A phenylalanine on one of the target's helices is the only aromatic residue at this binding site, which otherwise consists of neighbouring helical surfaces and loop residues. The target is an SMP domain-containing protein from Hypocreomycetidae, possibly a single domain of it, and the binder is a 123-residue nanobody.

Target sequence: MERDIPQKDELQARAMEGRPITQSEASTIAANESDMTGRGPIKGGTAATAQSIHDRQQHFLEKAGDIARKPIDEITKKDAAEVQSAEEHL

Starting nanobody sequence: QVQLQESGGGLVQAGGSLRLSCTASGRTDSIYTMGWFRQAPGKDREFVAAIIWSVGYTDNAGSVKGRFTISRDNAKNTVYLQMNSLKPEDTAVYYCAASEGYKLKKESLYSYWGQGTQVTVSS

The predicted pose of the binder on its target:
Amino acid sequence: MERDIPQKDELQARAMEGRPITQSEASTIAANESDMTGRGPIKGGTAATAQSIHDRQQHFLEKAGDIARKPIDEITKKDAAEVQSAEEHL
Amino acid sequence: QVQLQESGGGLVQAGGSLRLSCTASGRTDSIYTMGWFRQAPGKDREFVAAIIWSVGYTDNAGSVKGRFTISRDNAKNTVYLQMNSLKPEDTAVYYCAASEGYKLKKESLYSYWGQGTQVTVSS
């Protein structure tokens, strides 16, 4: 790999494992694609995939953290459904 | 690498309680989820409980919900499993495990495993 930028299949494997993809990594991939194309990042390409994974992971952590800070008797069915939905979209 | 050390297993009567501990050492900065799995004789290993290290979010298998509580002590790189209202069917080897991701229940995504601690619940 040139510049140690992950390939799309490595990113997909990370997503399946739930491993973090950082905003910095997503931005670096987008810059590399723009350099390679001479335009912007590829629609539906590696940069778009990395950004999507990062955004979904952050959404899950936000919902998980919201529930983790609640007393157990204040956790609603809606709360549980939201975090489970976010986890399933990882 | 990461090493996991369990403690706290033993023999207890039905209705009793035990607290398992698991301390992580080594390159723990790559660990995002810690959890407990168990394996009874003749059965597949199954998920018990897990916690996301950064936010403290927990999830439990349905069979132990309300009876087992997973918790953490970040200063000691340690997770605990408080096991209350123990039943003979809870008898198993309990394994501490650690994952480099946020997926809590899928055993195959846990990269690091302890050696296990025996819990025996008598009638």

All structures and binding effects described here are computational estimates that experiments would have to confirm. Numbering runs sequentially along each chain rather than following an antibody scheme.

In the starting model, Tyr32 of the binder's CDR1 rests on target Pro20. In CDR2, Ile52 meets target Phe60, Val55 covers Ala64 and Gly65, and Tyr57 lies against Ala64, Ile67 and Val83. In CDR3, Tyr102, Lys103 and Leu109 contact the target around Glu17 to Pro20, with Tyr102 also reaching the Phe60 helix. Each design is compared with the reference, the best design up to that point, which is initially the starting nanobody.

The first design, Y32Q, is predicted to bind more tightly. The smaller, polar glutamine rests on target Pro20 as the tyrosine did, so this contact does not appear to need a ring. Elsewhere, binder Lys103 gains a hydrogen bond to the backbone of target Met16, which may contribute, although the contacts at position 32 do not explain the gain. This design becomes the reference.

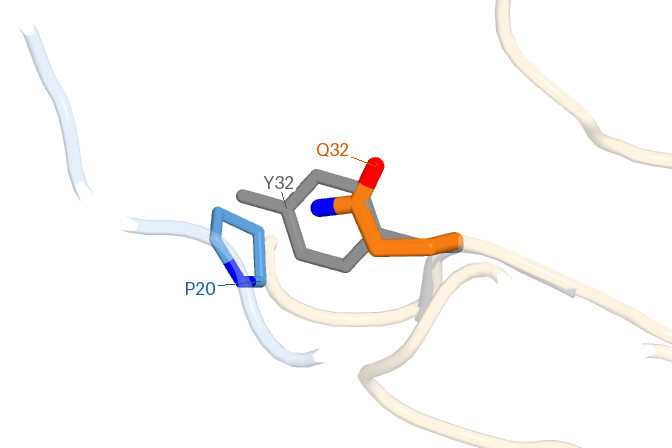
Y32Q beside target Pro20, with the old side chain in gray, the new one in orange and target residues in blue. Each close-up shows one of several predicted models, with close polar atoms joined by dashes; the text follows the consensus of the predictions, so the two can differ.

With E100R and Y102M together in CDR3, the modelled interaction gets stronger. Met102 keeps the tyrosine's backbone-to-backbone hydrogen bond with target Gly18 and its packing on Pro20, Gln57, Phe60 and Leu61, and adds packing on Gly18 and Leu90. Binder Lys103 also settles against target Met16. At position 100, a salt bridge with target Arg19 gives way to packing between two like-charged arginines. The flexible methionine may fit this largely nonpolar patch better than a rigid ring, but the two effects cannot be separated. Both replacements enter the reference.

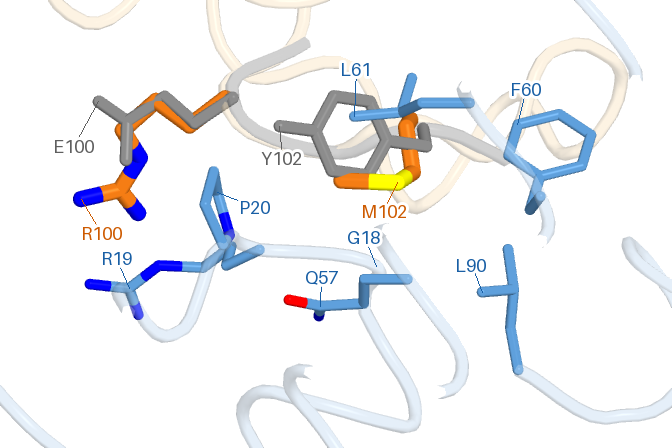
Y102M and E100R with target Gly18, Arg19, Pro20, Gln57, Phe60, Leu61 and Leu90.

The pair R100W and L104D gives a large predicted loss. Trp100 gives up the arginine's packing on target Arg19 and only grazes that loop. Binder Leu104 had little contact with target Phe60 and Glu87, whereas Asp104 puts a negative charge close to Glu87. Repulsion there is a plausible cause, as is the bulk of the tryptophan. A new contact between binder Val55 and target Leu61 does not compensate, and the reference stands.

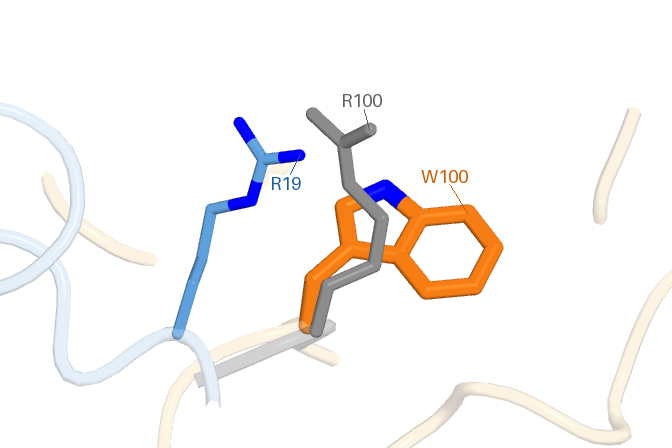
R100W next to target Arg19.

M102A on its own ranks far worse. Alanine retains the backbone hydrogen bond to target Gly18 but loses all of the methionine's packing, from Pro20 across to Phe60 and Leu90. Binder Lys103 also stops packing on target Met16, while Ile52 picks up target Leu61. The backbone bond thus seems insufficient without a side chain large enough to fill the space between loop and helix. Met102 is kept.

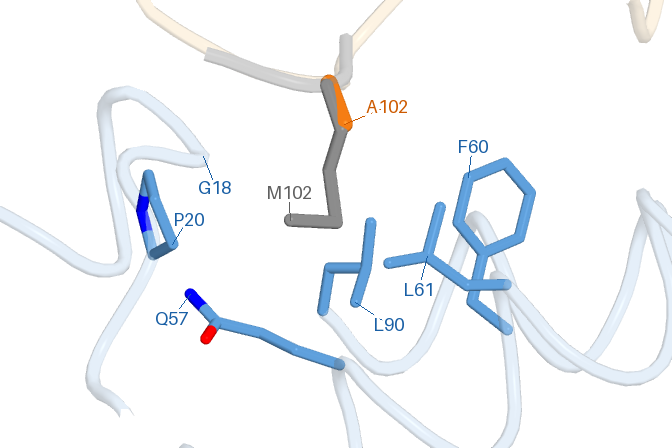
M102A among target Gly18, Pro20, Gln57, Phe60, Leu61 and Leu90.

K103F, one position along CDR3, yields a better predicted binder. The lysine hydrogen-bonded to the backbone of target Met16 and packed on Met16, Gly18 and Leu90. Phenylalanine gives up Met16, keeps Gly18 and Leu90, and adds Glu17 and Glu87, while binder Ile52 gains contact with target Leu61. A broad ring lying against the leucine and the nonpolar parts of the glutamates probably outweighs the lost hydrogen bond. The reference now carries Y32Q, E100R, Y102M and K103F.

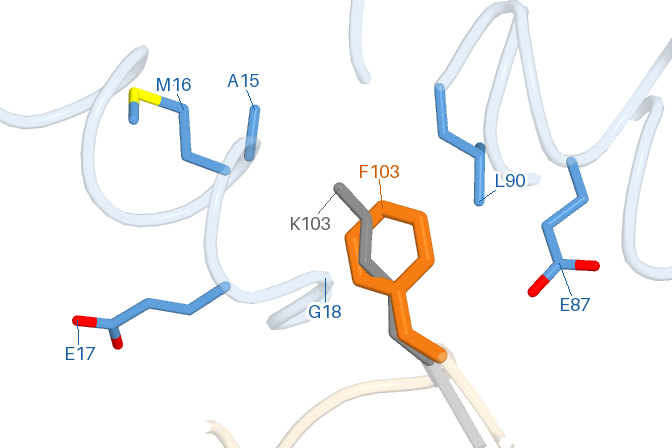
K103F with target Ala15, Met16, Glu17, Gly18, Glu87 and Leu90.

In CDR2, I52L leaves predicted binding essentially unchanged. Leucine packs on target Phe60 and Leu61 just as isoleucine does, suggesting that this hydrophobic surface accepts either branching pattern. The reference keeps Ile52.

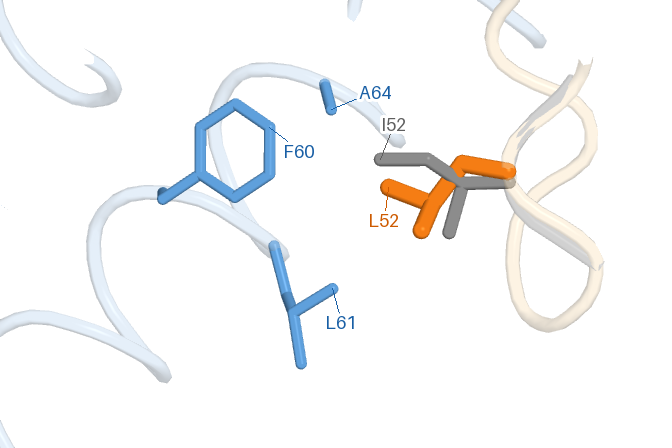
I52L near target Phe60, Leu61 and Ala64.

The design combining Y57V and G101D is predicted to bind much more weakly. In the reference, binder Tyr57 spans target Ala64, Ile67 and Val83, and Gly101 sits in glancing contact with target Glu17, Gly18 and Arg19. The new design has no reliable binding pose, so its contacts cannot be described. Valine may be too short to cover the helical patch, and aspartate may crowd the loop or repel Glu17. Neither replacement is retained.

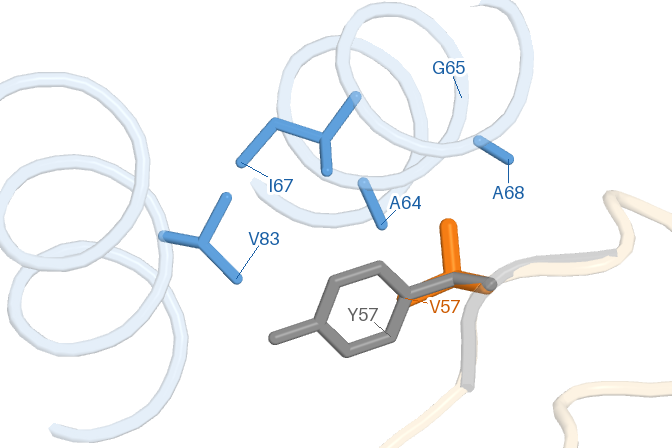
Y57V, laid onto the earlier design's pose, with target Ala64, Gly65, Ile67, Ala68 and Val83.

I52K weakens the modelled interaction. Lysine still touches target Leu61 but loses Phe60, and binder Met102 no longer packs on target Gly18 or Leu90. A new hydrogen bond from the backbone of binder Leu104 to target Glu87 does not make up the difference. A charged side chain probably suits this hydrophobic spot poorly, and the design is set aside.

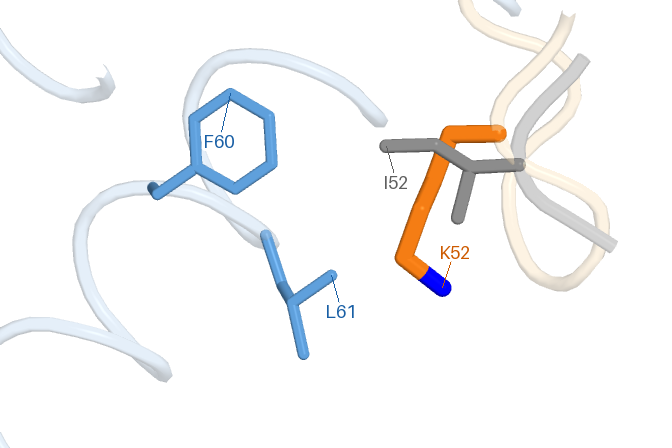
I52K against target Phe60 and Leu61.

Together, R100K and F103D produce a large predicted loss. Lys100 still packs on target Arg19, but Asp103 makes no stable contact where phenylalanine covered Glu17, Gly18, Glu87 and Leu90. Binder Met102 also loses target Gly18 and Pro20, and Ile52 loses Leu61. A short acidic side chain between two target glutamates is the likelier cause, although it is not tested alone. The reference is unchanged.

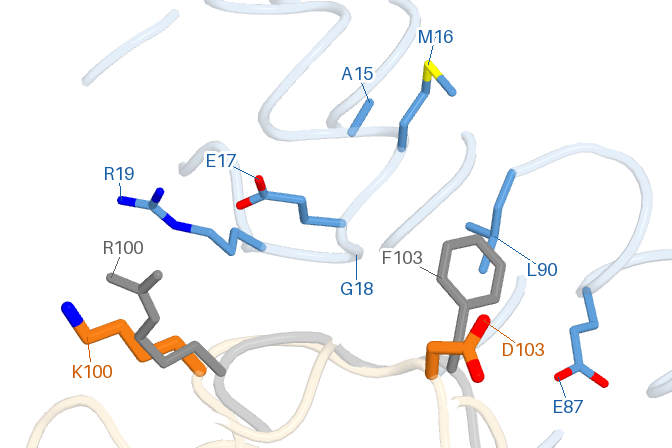
F103D and R100K with target Ala15, Met16, Glu17, Gly18, Arg19, Glu87 and Leu90.

M102A, now made in the reference containing Phe103, ranks far worse. Alanine touches only target Phe60 and Leu61, and this time the backbone hydrogen bond to Gly18 is lost as well. Nearby contacts shift: binder Ser99 hydrogen-bonds to the Gly18 backbone, Val55 reaches target Leu61 and Tyr57 reaches Ala68, while Gln32 leaves Pro20, Ile52 leaves Leu61 and Phe103 leaves Glu17. The neighbouring ring apparently cannot stand in for the methionine, which stays.

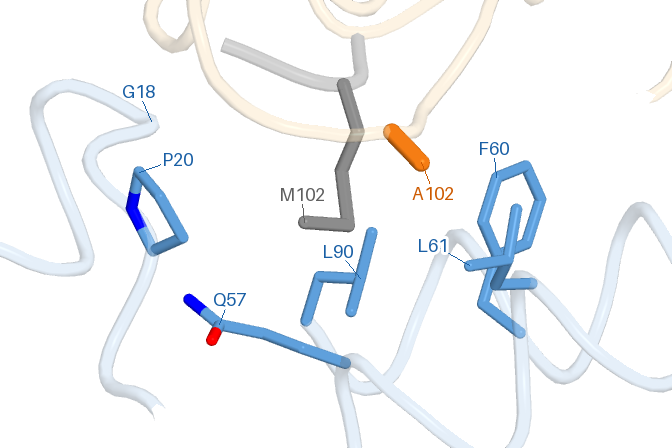
M102A in the Phe103 background, with target Gly18, Pro20, Gln57, Phe60, Leu61 and Leu90.

Pairing I52K with L104R gives a much poorer predicted binder. Lys52 here keeps target Phe60 but loses Leu61, and binder Met102 stops packing on target Gly18. Arg104 forms a salt bridge with target Glu87, which leucine only brushed. The loss nevertheless exceeds that of I52K alone, so the arginine seems to add a cost in this setting, one the contacts do not readily explain. Both replacements are dropped.

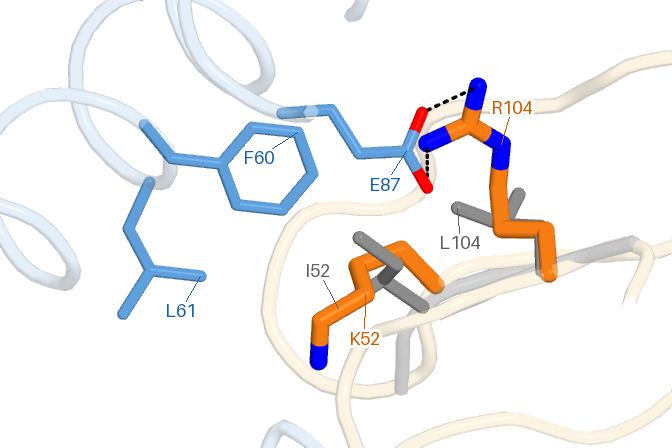
I52K and L104R with target Phe60, Leu61 and Glu87.

With R100Y and L104F, the modelled interaction gets weaker. Tyr100 trades packing on target Arg19 for marginal contact with the loop, Phe104 hardly reaches target Glu87, and binder Ile52 loses target Leu61. The two rings appear to add bulk without finding a surface to cover, though their shares of the loss are unknown. The reference remains as before.

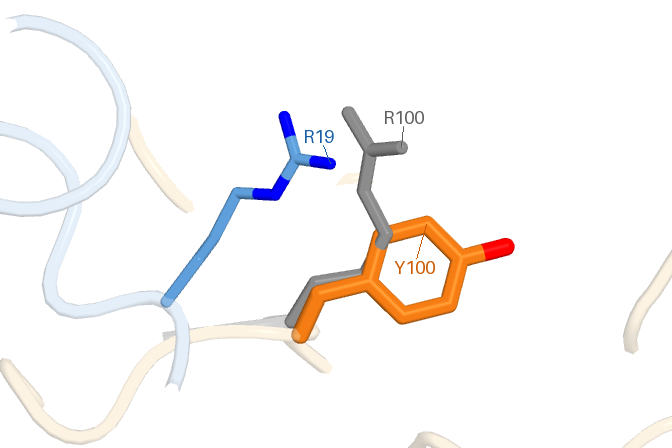
R100Y next to target Arg19.

Y57L with G101L brings a large predicted loss. No dependable pose emerges, so neither leucine can be assigned contacts. Leucine is hydrophobic but may lack the tyrosine's reach across target Ala64, Ile67 and Val83. At position 101, it may not fit where glycine skirts the target loop. Neither is carried forward.

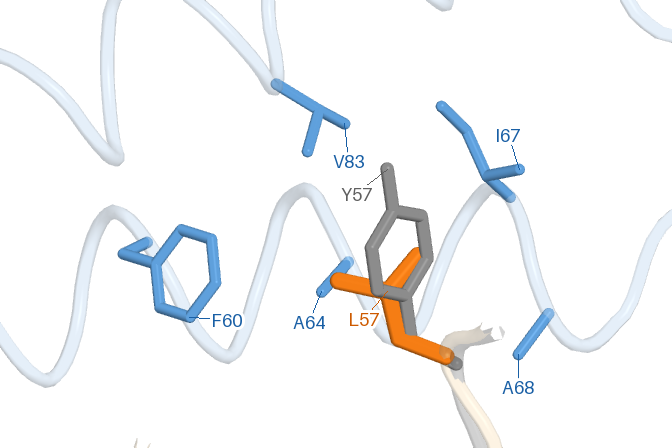
Y57L, laid onto the earlier design's pose, with target Phe60, Ala64, Ile67, Ala68 and Val83.

The single replacement Y57N is predicted to bind far more weakly. The model again cannot place the binder with confidence, this time with Gly101 intact. A small polar amide presumably cannot replace the ring on target Ala64, Ile67 and Val83. Removing Tyr57 could therefore account for both paired losses involving it, leaving the role of Gly101 unresolved. Tyr57 is kept.

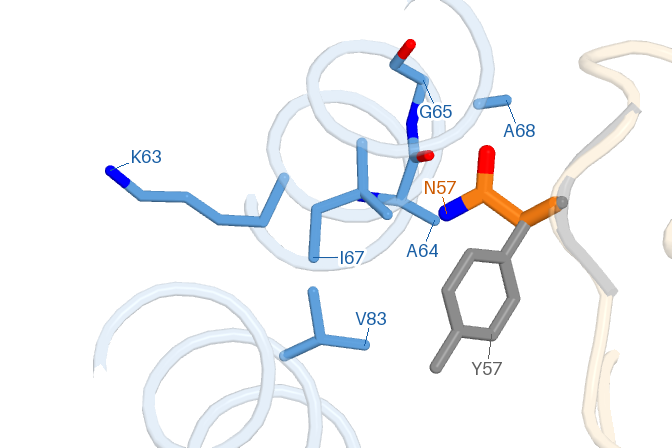
Y57N, laid onto the earlier design's pose, with target Lys63, Ala64, Gly65, Ile67, Ala68 and Val83.

I52M and S54T, both in CDR2, rank worse as a pair. Methionine holds target Phe60 but loses Leu61, while Thr54, like the serine, scarcely contacts Leu61. An unbranched side chain may cover the two hydrophobic residues less well than isoleucine or leucine, but an effect of the threonine cannot be excluded. The reference is retained.

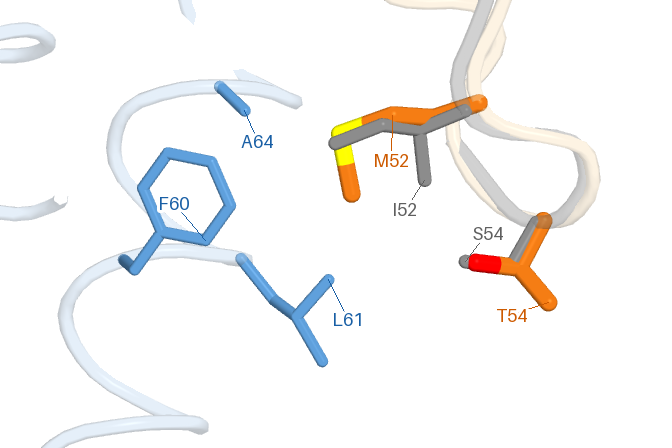
I52M and S54T near target Phe60, Leu61 and Ala64.

R100A makes little difference to predicted binding. Alanine removes both the packing on target Arg19 and the like-charge proximity, and only skims Gly18, Arg19 and Pro20. Arg100 thus seems to contribute little overall, perhaps because the two effects cancel. This points toward Y102M in their earlier joint gain, although removing Glu100 may also have mattered. The reference keeps Arg100.

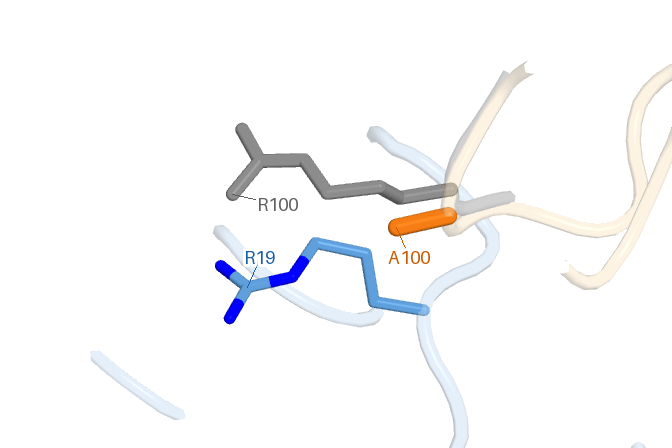
R100A next to target Arg19.

The best design overall carries Y32Q, E100R, Y102M and K103F. It is a far better predicted binder than the starting nanobody, and its interface is modelled with confidence.

Final nanobody sequence: QVQLQESGGGLVQAGGSLRLSCTASGRTDSIQTMGWFRQAPGKDREFVAAIIWSVGYTDNAGSVKGRFTISRDNAKNTVYLQMNSLKPEDTAVYYCAASRGMFLKKESLYSYWGQGTQVTVSS

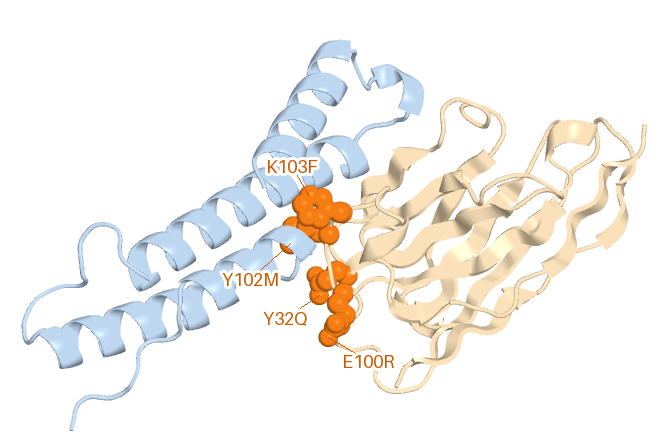
The whole final complex, with the target in pale blue, the binder in pale orange and the side chains that differ from the start as orange spheres.

For this target, the predictions favor a largely hydrophobic interface carried by binder positions 52, 57, 102 and 103. Position 102 needs a large side chain, such as methionine, that bridges the target's Gly18–Pro20 loop and Phe60 helix while its backbone bonds to Gly18. Position 103 does best with phenylalanine over target Gly18 and Leu90, position 57 with tyrosine across Ala64, Ile67 and Val83, and position 52 with isoleucine or leucine on Phe60 and Leu61. Glutamine is preferred to tyrosine at 32, and either arginine or alanine serves at 100.

The predictions argue against shrinking 57 or 102 and against lysine at 52. On the weaker evidence of paired replacements, they also disfavor aspartate at 103 near the target's glutamates, aromatic residues at 100, and replacing Gly101 or Leu104, even where that creates a salt bridge.